Client: The target is a WXG100 family type VII secretion target from Streptomyces.

Target sequence: MPGLTRSEESATRNGISSTEEAFSNIQVCRQDVENTKMNLGNSYGGSDGKKYQELLQQWDDQAEVISKNLNDVISTLNETLRQNNLTQGSQQEAVDQEFSQAQSIFDSLRG

Starting minibinder sequence: SKKEELFKELEELIEEYEKTEDEEKKKEILAKIKKLMIEFLNNVDIKGLSIEDQIEKLKIEAKVVMIVAEAFKRIMFTEEELELLKKNLKLLNQ

Consultant: All structures and effects here are computed rather than measured, with each outcome drawn from a comparison of predicted interfaces.

Client: The first design makes the substitution L58A in the binder's third helix, where leucine rests against target N69 and L70. Which is predicted to bind more tightly, this variant or the starting template?

Consultant: The template. With alanine, the binder has no reliable placement on the target. The methyl group probably cannot fill the space that leucine occupies.

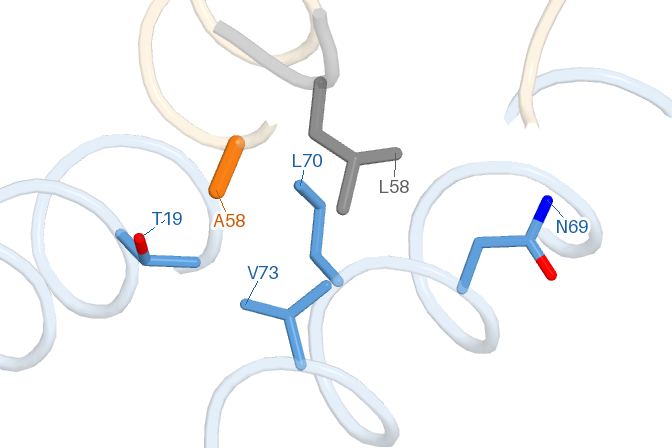
L58A beside target T19, N69, L70 and V73, with the old side chain gray, the new one orange and target residues blue. Dashes in these pictures mark polar contacts in a single prediction; some don't hold up in repeat predictions, and the text doesn't count them.

Client: Binder A31, in the second helix, has no steady contact with the target. How does A31M affect predicted affinity?

Consultant: Affinity decreases, and the bound arrangement becomes uncertain. Alanine has no contact to lose, so the contacts do not explain this.

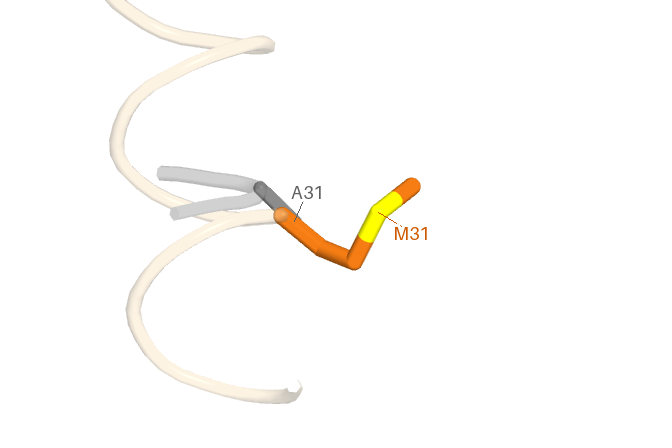
A31M, with no target residue close enough to be drawn.

Client: Binder R74, in the third helix, also lacks a regular partner on the target. Does R74K leave predicted affinity intact?

Consultant: No, it drops, and the binder is not placed with confidence. Keeping the positive charge is apparently not enough, though the cause is unclear.

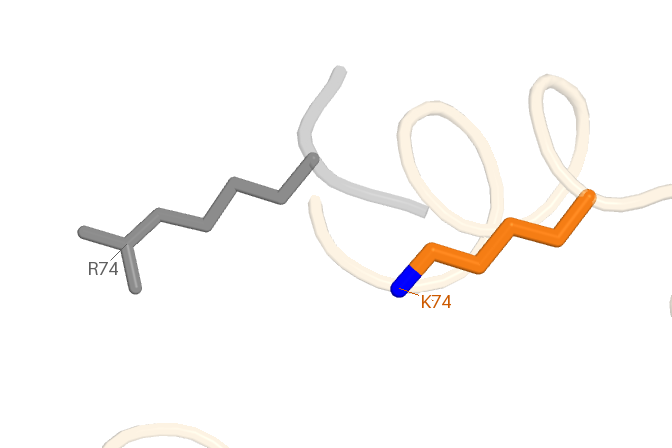
R74K, with no target residue near enough to show.

Client: Binder V65, in the third helix, lies against target W59 and I66 and has a backbone hydrogen bond to W59. Is V65R predicted to bind more strongly than the template?

Consultant: No, more weakly, and no dependable complex emerges. A long, charged arginine is probably hard to accommodate between these hydrophobic side chains.

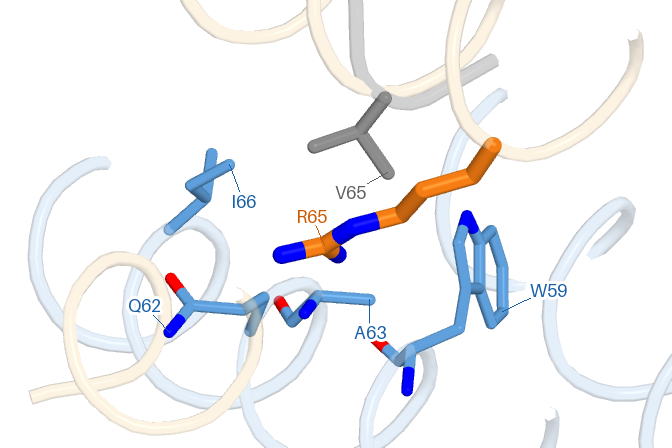
V65R with target W59, Q62, A63 and I66.

Client: The next design combines L58V, M66Q and K73E in the third helix. L58 touches target N69 and L70, M66 touches target N25, I26 and C29, and K73 forms a salt bridge with target D32. Is the variant or the template expected to bind more tightly?

Consultant: The template, and the variant's position is unresolved. Valine has less reach than leucine, glutamine is more polar than methionine, and glutamate could repel target D32. Any of these might contribute.

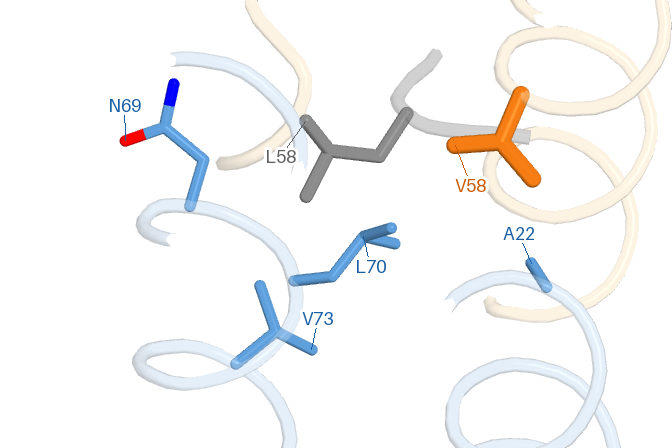
L58V with target A22, N69, L70 and V73.

Client: What do K34Q, N42K and F72A together do to predicted affinity? The first two sit in the second helix without steady target contacts. F72, in the third, meets target L55, L56 and W59 and has a backbone hydrogen bond to target Y52.

Consultant: There is no discernible effect, so the template stays. A72 only grazes target Y52, L55 and L56, while binder L82 gains contact with L55. The aromatic ring seems dispensable, although the other substitutions could mask a cost.

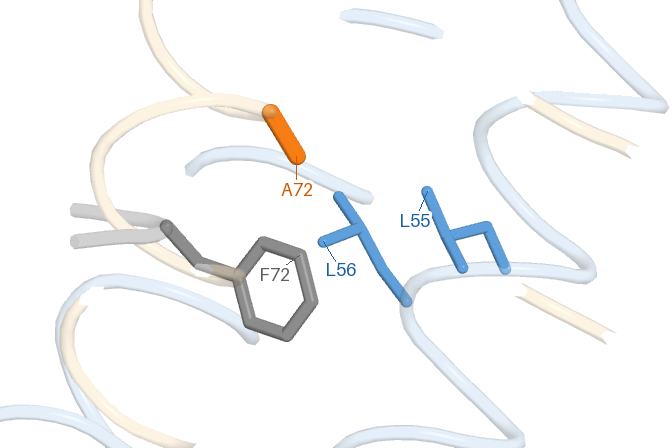
F72A with target L55 and L56.

Client: Now take A31M, F72I and E83K. A31 has no steady partner, F72 sits among target Y52, L55, L56 and W59, and E83, in the fourth helix, forms a salt bridge with target K51. Is predicted affinity unchanged?

Consultant: No, it increases greatly, and this design becomes the template. The binder shifts, and its M31 reaches target L55. I72 retains the backbone bond to target Y52 and the contacts with L56 and W59, while K83 has no steady partner.

Binder K34 and I38 now meet target L55 and W59, respectively, as binder L82 and L85 leave target Y52 and L55. Binder E70 also approaches the like-charged target D32. The gain may come from the second helix taking over from part of the fourth. No single substitution can be credited, and since A31M alone is unfavorable, context seems to matter.

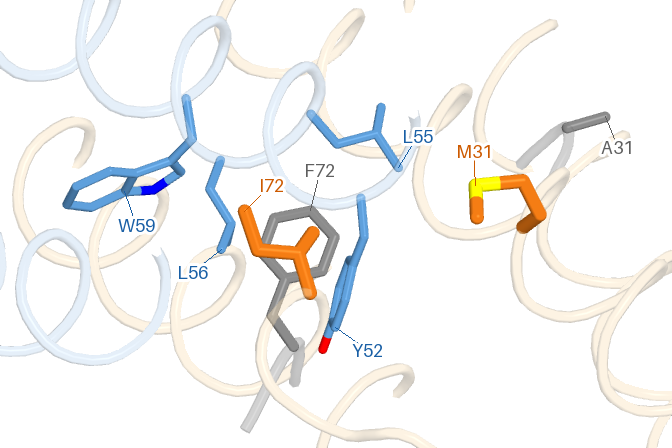
F72I and A31M with target Y52, L55, L56 and W59.

Client: In this template, binder K34 lies against target Y52 and L55. Is the K34Q variant a stronger predicted binder?

Consultant: Yes, stronger, and it becomes the template. Q34 itself has no steady target contact, but the binder moves again. Its L58 gains target V73, E61 gains I66, and V65 gains Q62, while its I38, L41 and I46 lose target W59, Q62 and N69, respectively. The shorter, neutral side chain may let the third helix settle better in this background; the earlier combination containing K34Q shows no such gain.

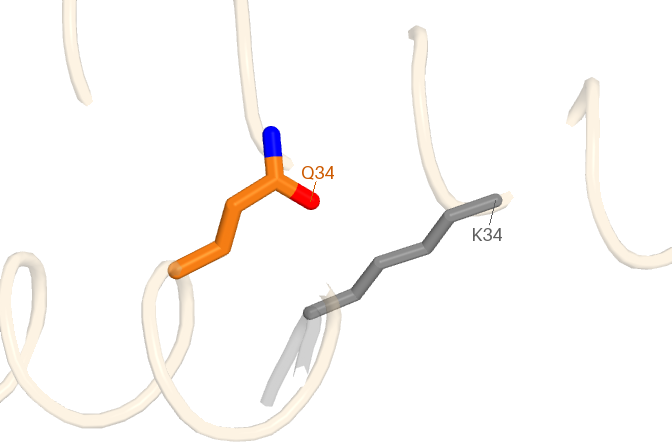
K34Q, with no target residue within drawing range.

Client: Binder M66 now touches target N25 and C29. Compare M66N with the template: which is predicted to bind more tightly?

Consultant: The template, by a wide margin. N66 keeps only target C29, and the binder shifts, pulling its I51 and L58 off target V73 and its V65 off target Q62. Short, polar asparagine probably cannot replace methionine's long, nonpolar side chain.

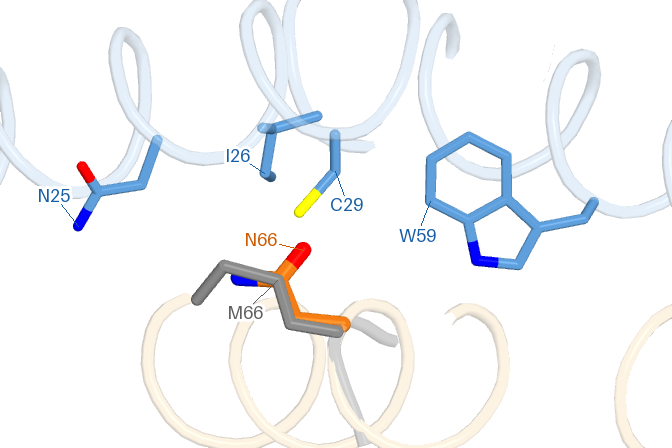
M66N with target N25, I26, C29 and W59.

Client: How do M31K, L89A and L92F affect predicted affinity? M31 currently has no steady target contact. In the binder's fourth helix, L89 rests on target Q58 and W59, and L92 brushes target Q62.

Consultant: Affinity decreases sharply, with no trustworthy bound arrangement. Added charge at 31, lost hydrophobic packing at 89 or extra bulk at 92 could each be responsible, and this design cannot separate them.

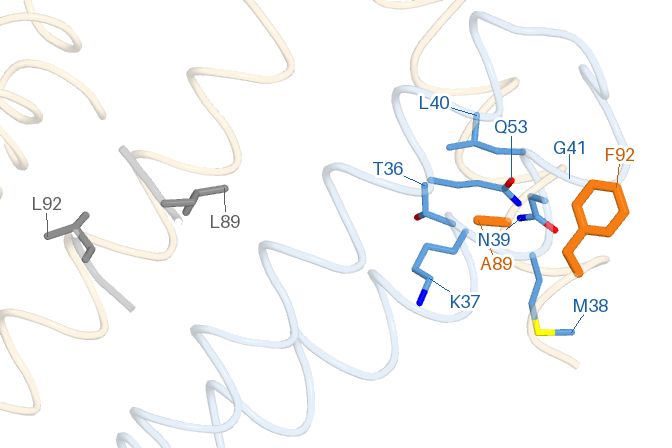
L89A and L92F overlaid on the template's pose, with target residues including T36, M38, L40 and Q53.

Client: Does L92H alone, replacing that leucine at the edge of target Q62, leave predicted affinity intact?

Consultant: No, it drops steeply. H92 makes no lasting target contact. Losing so light a touch hardly explains the size of the effect; leucine may instead support the binder's own fold.

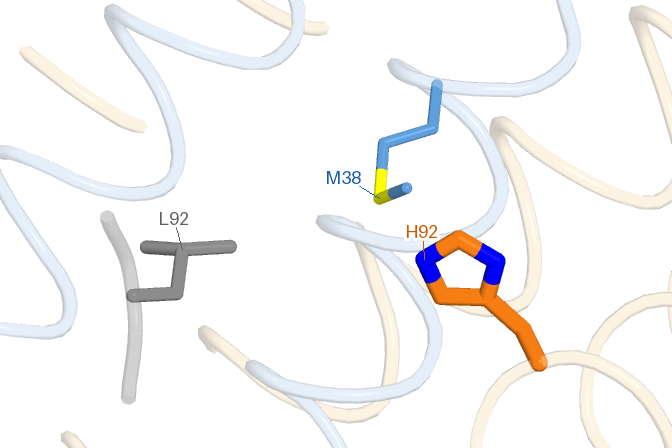
L92H with target M38.

Client: Binder I72 lies against target Y52, L55 and L56. Is I72A expected to bind more strongly than the template?

Consultant: Yes, and it is carried forward as the template. A72 touches only target Y52, and the binder repositions so that its L30 meets Y52 and its M31 meets target K51 and Y52. Binder L58, V65 and K73 give up target V73, Q62 and T36, respectively. A small side chain may give the second helix room to approach, which also fits the tolerance of the earlier design containing F72A.

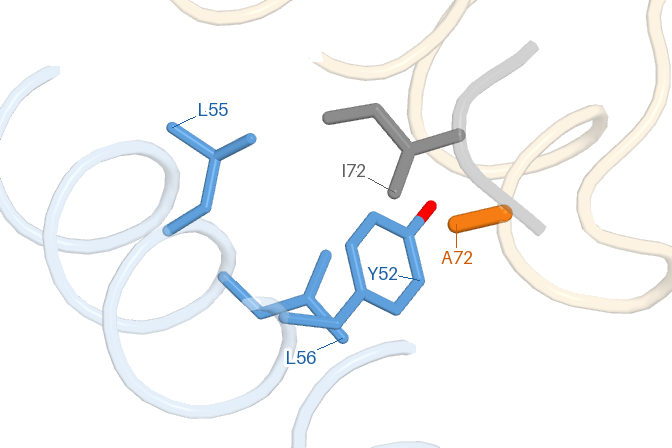
I72A with target Y52, L55 and L56.

Client: Consider Q34F, S50T and V65F. Q34 now hydrogen-bonds to target Y52 and touches L55. S50 sits in a loop without a steady partner, and V65 retains its backbone bond to target W59 and its packing against W59 and I66. Which has the tighter predicted binding, variant or template?

Consultant: The template, by far; the variant has no well-defined docking position. Phenylalanine at 34 cannot make glutamine's side-chain hydrogen bonds, and at 65 it may crowd target W59 and I66. Crowding would agree with V65R, but neither cause is isolated here.

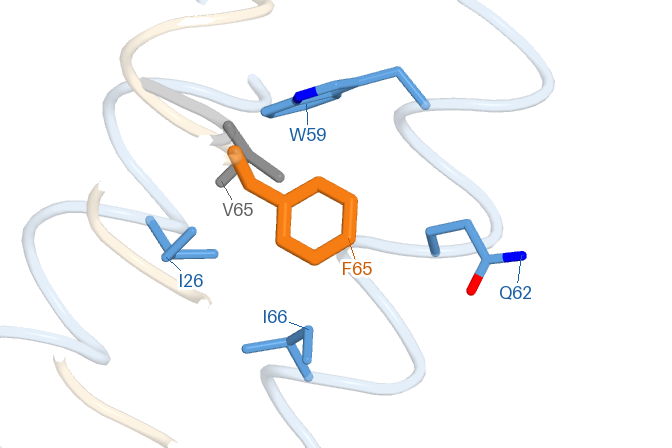
V65F with target I26, W59, Q62 and I66.

Client: Binder I46, in a loop, just reaches target N69. What is the effect of I46Y on predicted affinity?

Consultant: A large decrease. Y46 still only skims target N69, but the binder shifts, its L30 losing target Y52 and its M31 losing target K51 and Y52. The larger ring may disturb the loop and alter how the second helix sits.

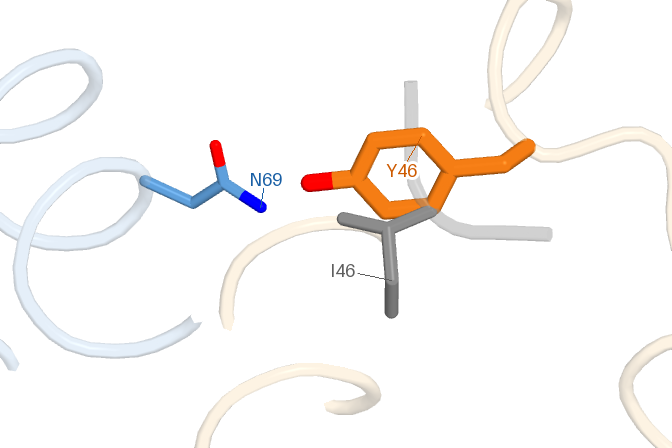
I46Y with target N69.

Client: Binder M66 still contacts target N25 and C29. Does M66N leave predicted affinity intact in the template that carries A72?

Consultant: No, it falls a long way, and this time the binder cannot be placed reliably. A large loss in both backgrounds supports the inference that this site prefers a long, nonpolar side chain.

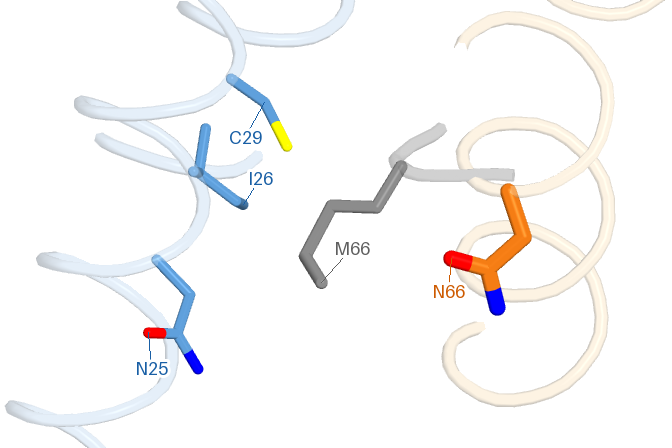
M66N with target N25, I26 and C29.

Client: Another design joins K59M, K73L and I75V. In the third helix, K59 grazes target S18 and A22, and K73 lies against target D32 in a salt bridge. I75, in the following loop, touches target Y52. Is this a stronger predicted binder than the template?

Consultant: No, far weaker, and its placement is uncertain. Leucine cannot form the salt bridge, valine may fall short of target Y52, and methionine removes a surface charge. Their individual shares are unknown.

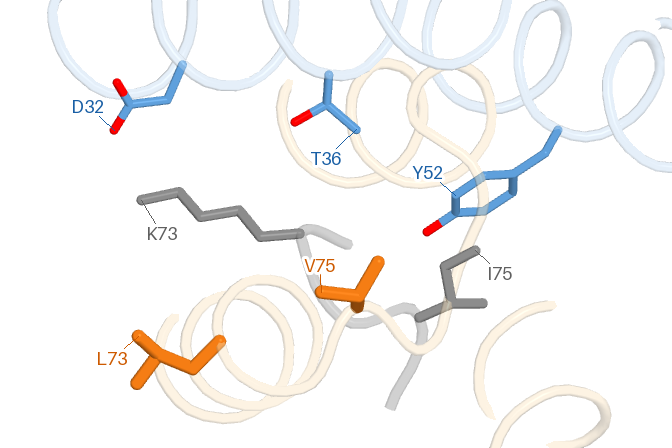
K73L and I75V with target D32, T36 and Y52.

Client: Which design is best overall?

Consultant: The one carrying A31M, K34Q, F72A and E83K, which is predicted to bind far better than the start and has a confidently modelled interface.

Its sequence: SKKEELFKELEELIEEYEKTEDEEKKKEILMKIQKLMIEFLNNVDIKGLSIEDQIEKLKIEAKVVMIVAEAAKRIMFTEEELKLLKKNLKLLNQ

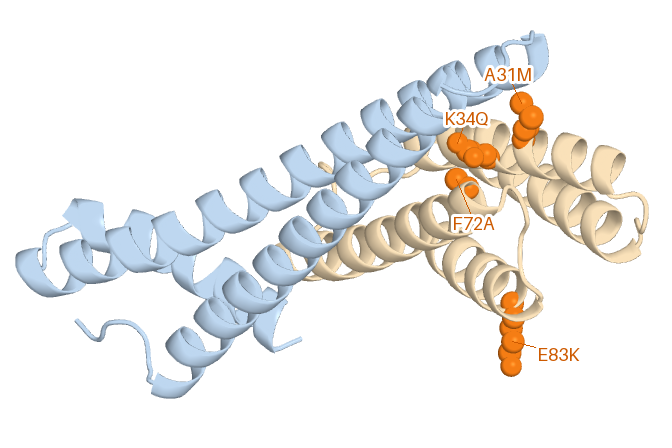
The whole final complex, with the target pale blue, the binder pale orange and side chains that differ from the start as orange spheres.

Client: What does this target want from a binder?

Consultant: The predictions favor a largely nonpolar face on the binder's third helix: leucine at 58 against target N69 and L70, compact valine at 65 against target W59 and I66, and methionine at 66 against target N25 and C29. Lysine at 73 pairs with target D32, though it is never changed alone.

Around target Y52 and L55, they favor a small alanine at 72, with methionine at 31 and neutral, hydrogen-bonding glutamine at 34 on the second helix. These preferences depend on context, and lysine at 83 has no separately established benefit.

They disfavor trimming binder L58, adding a long, charged side chain at 65, or making 66 short and polar. They also favor keeping binder I46, R74 and L92, where the tested substitutions lower predicted affinity despite little or no contact with the target.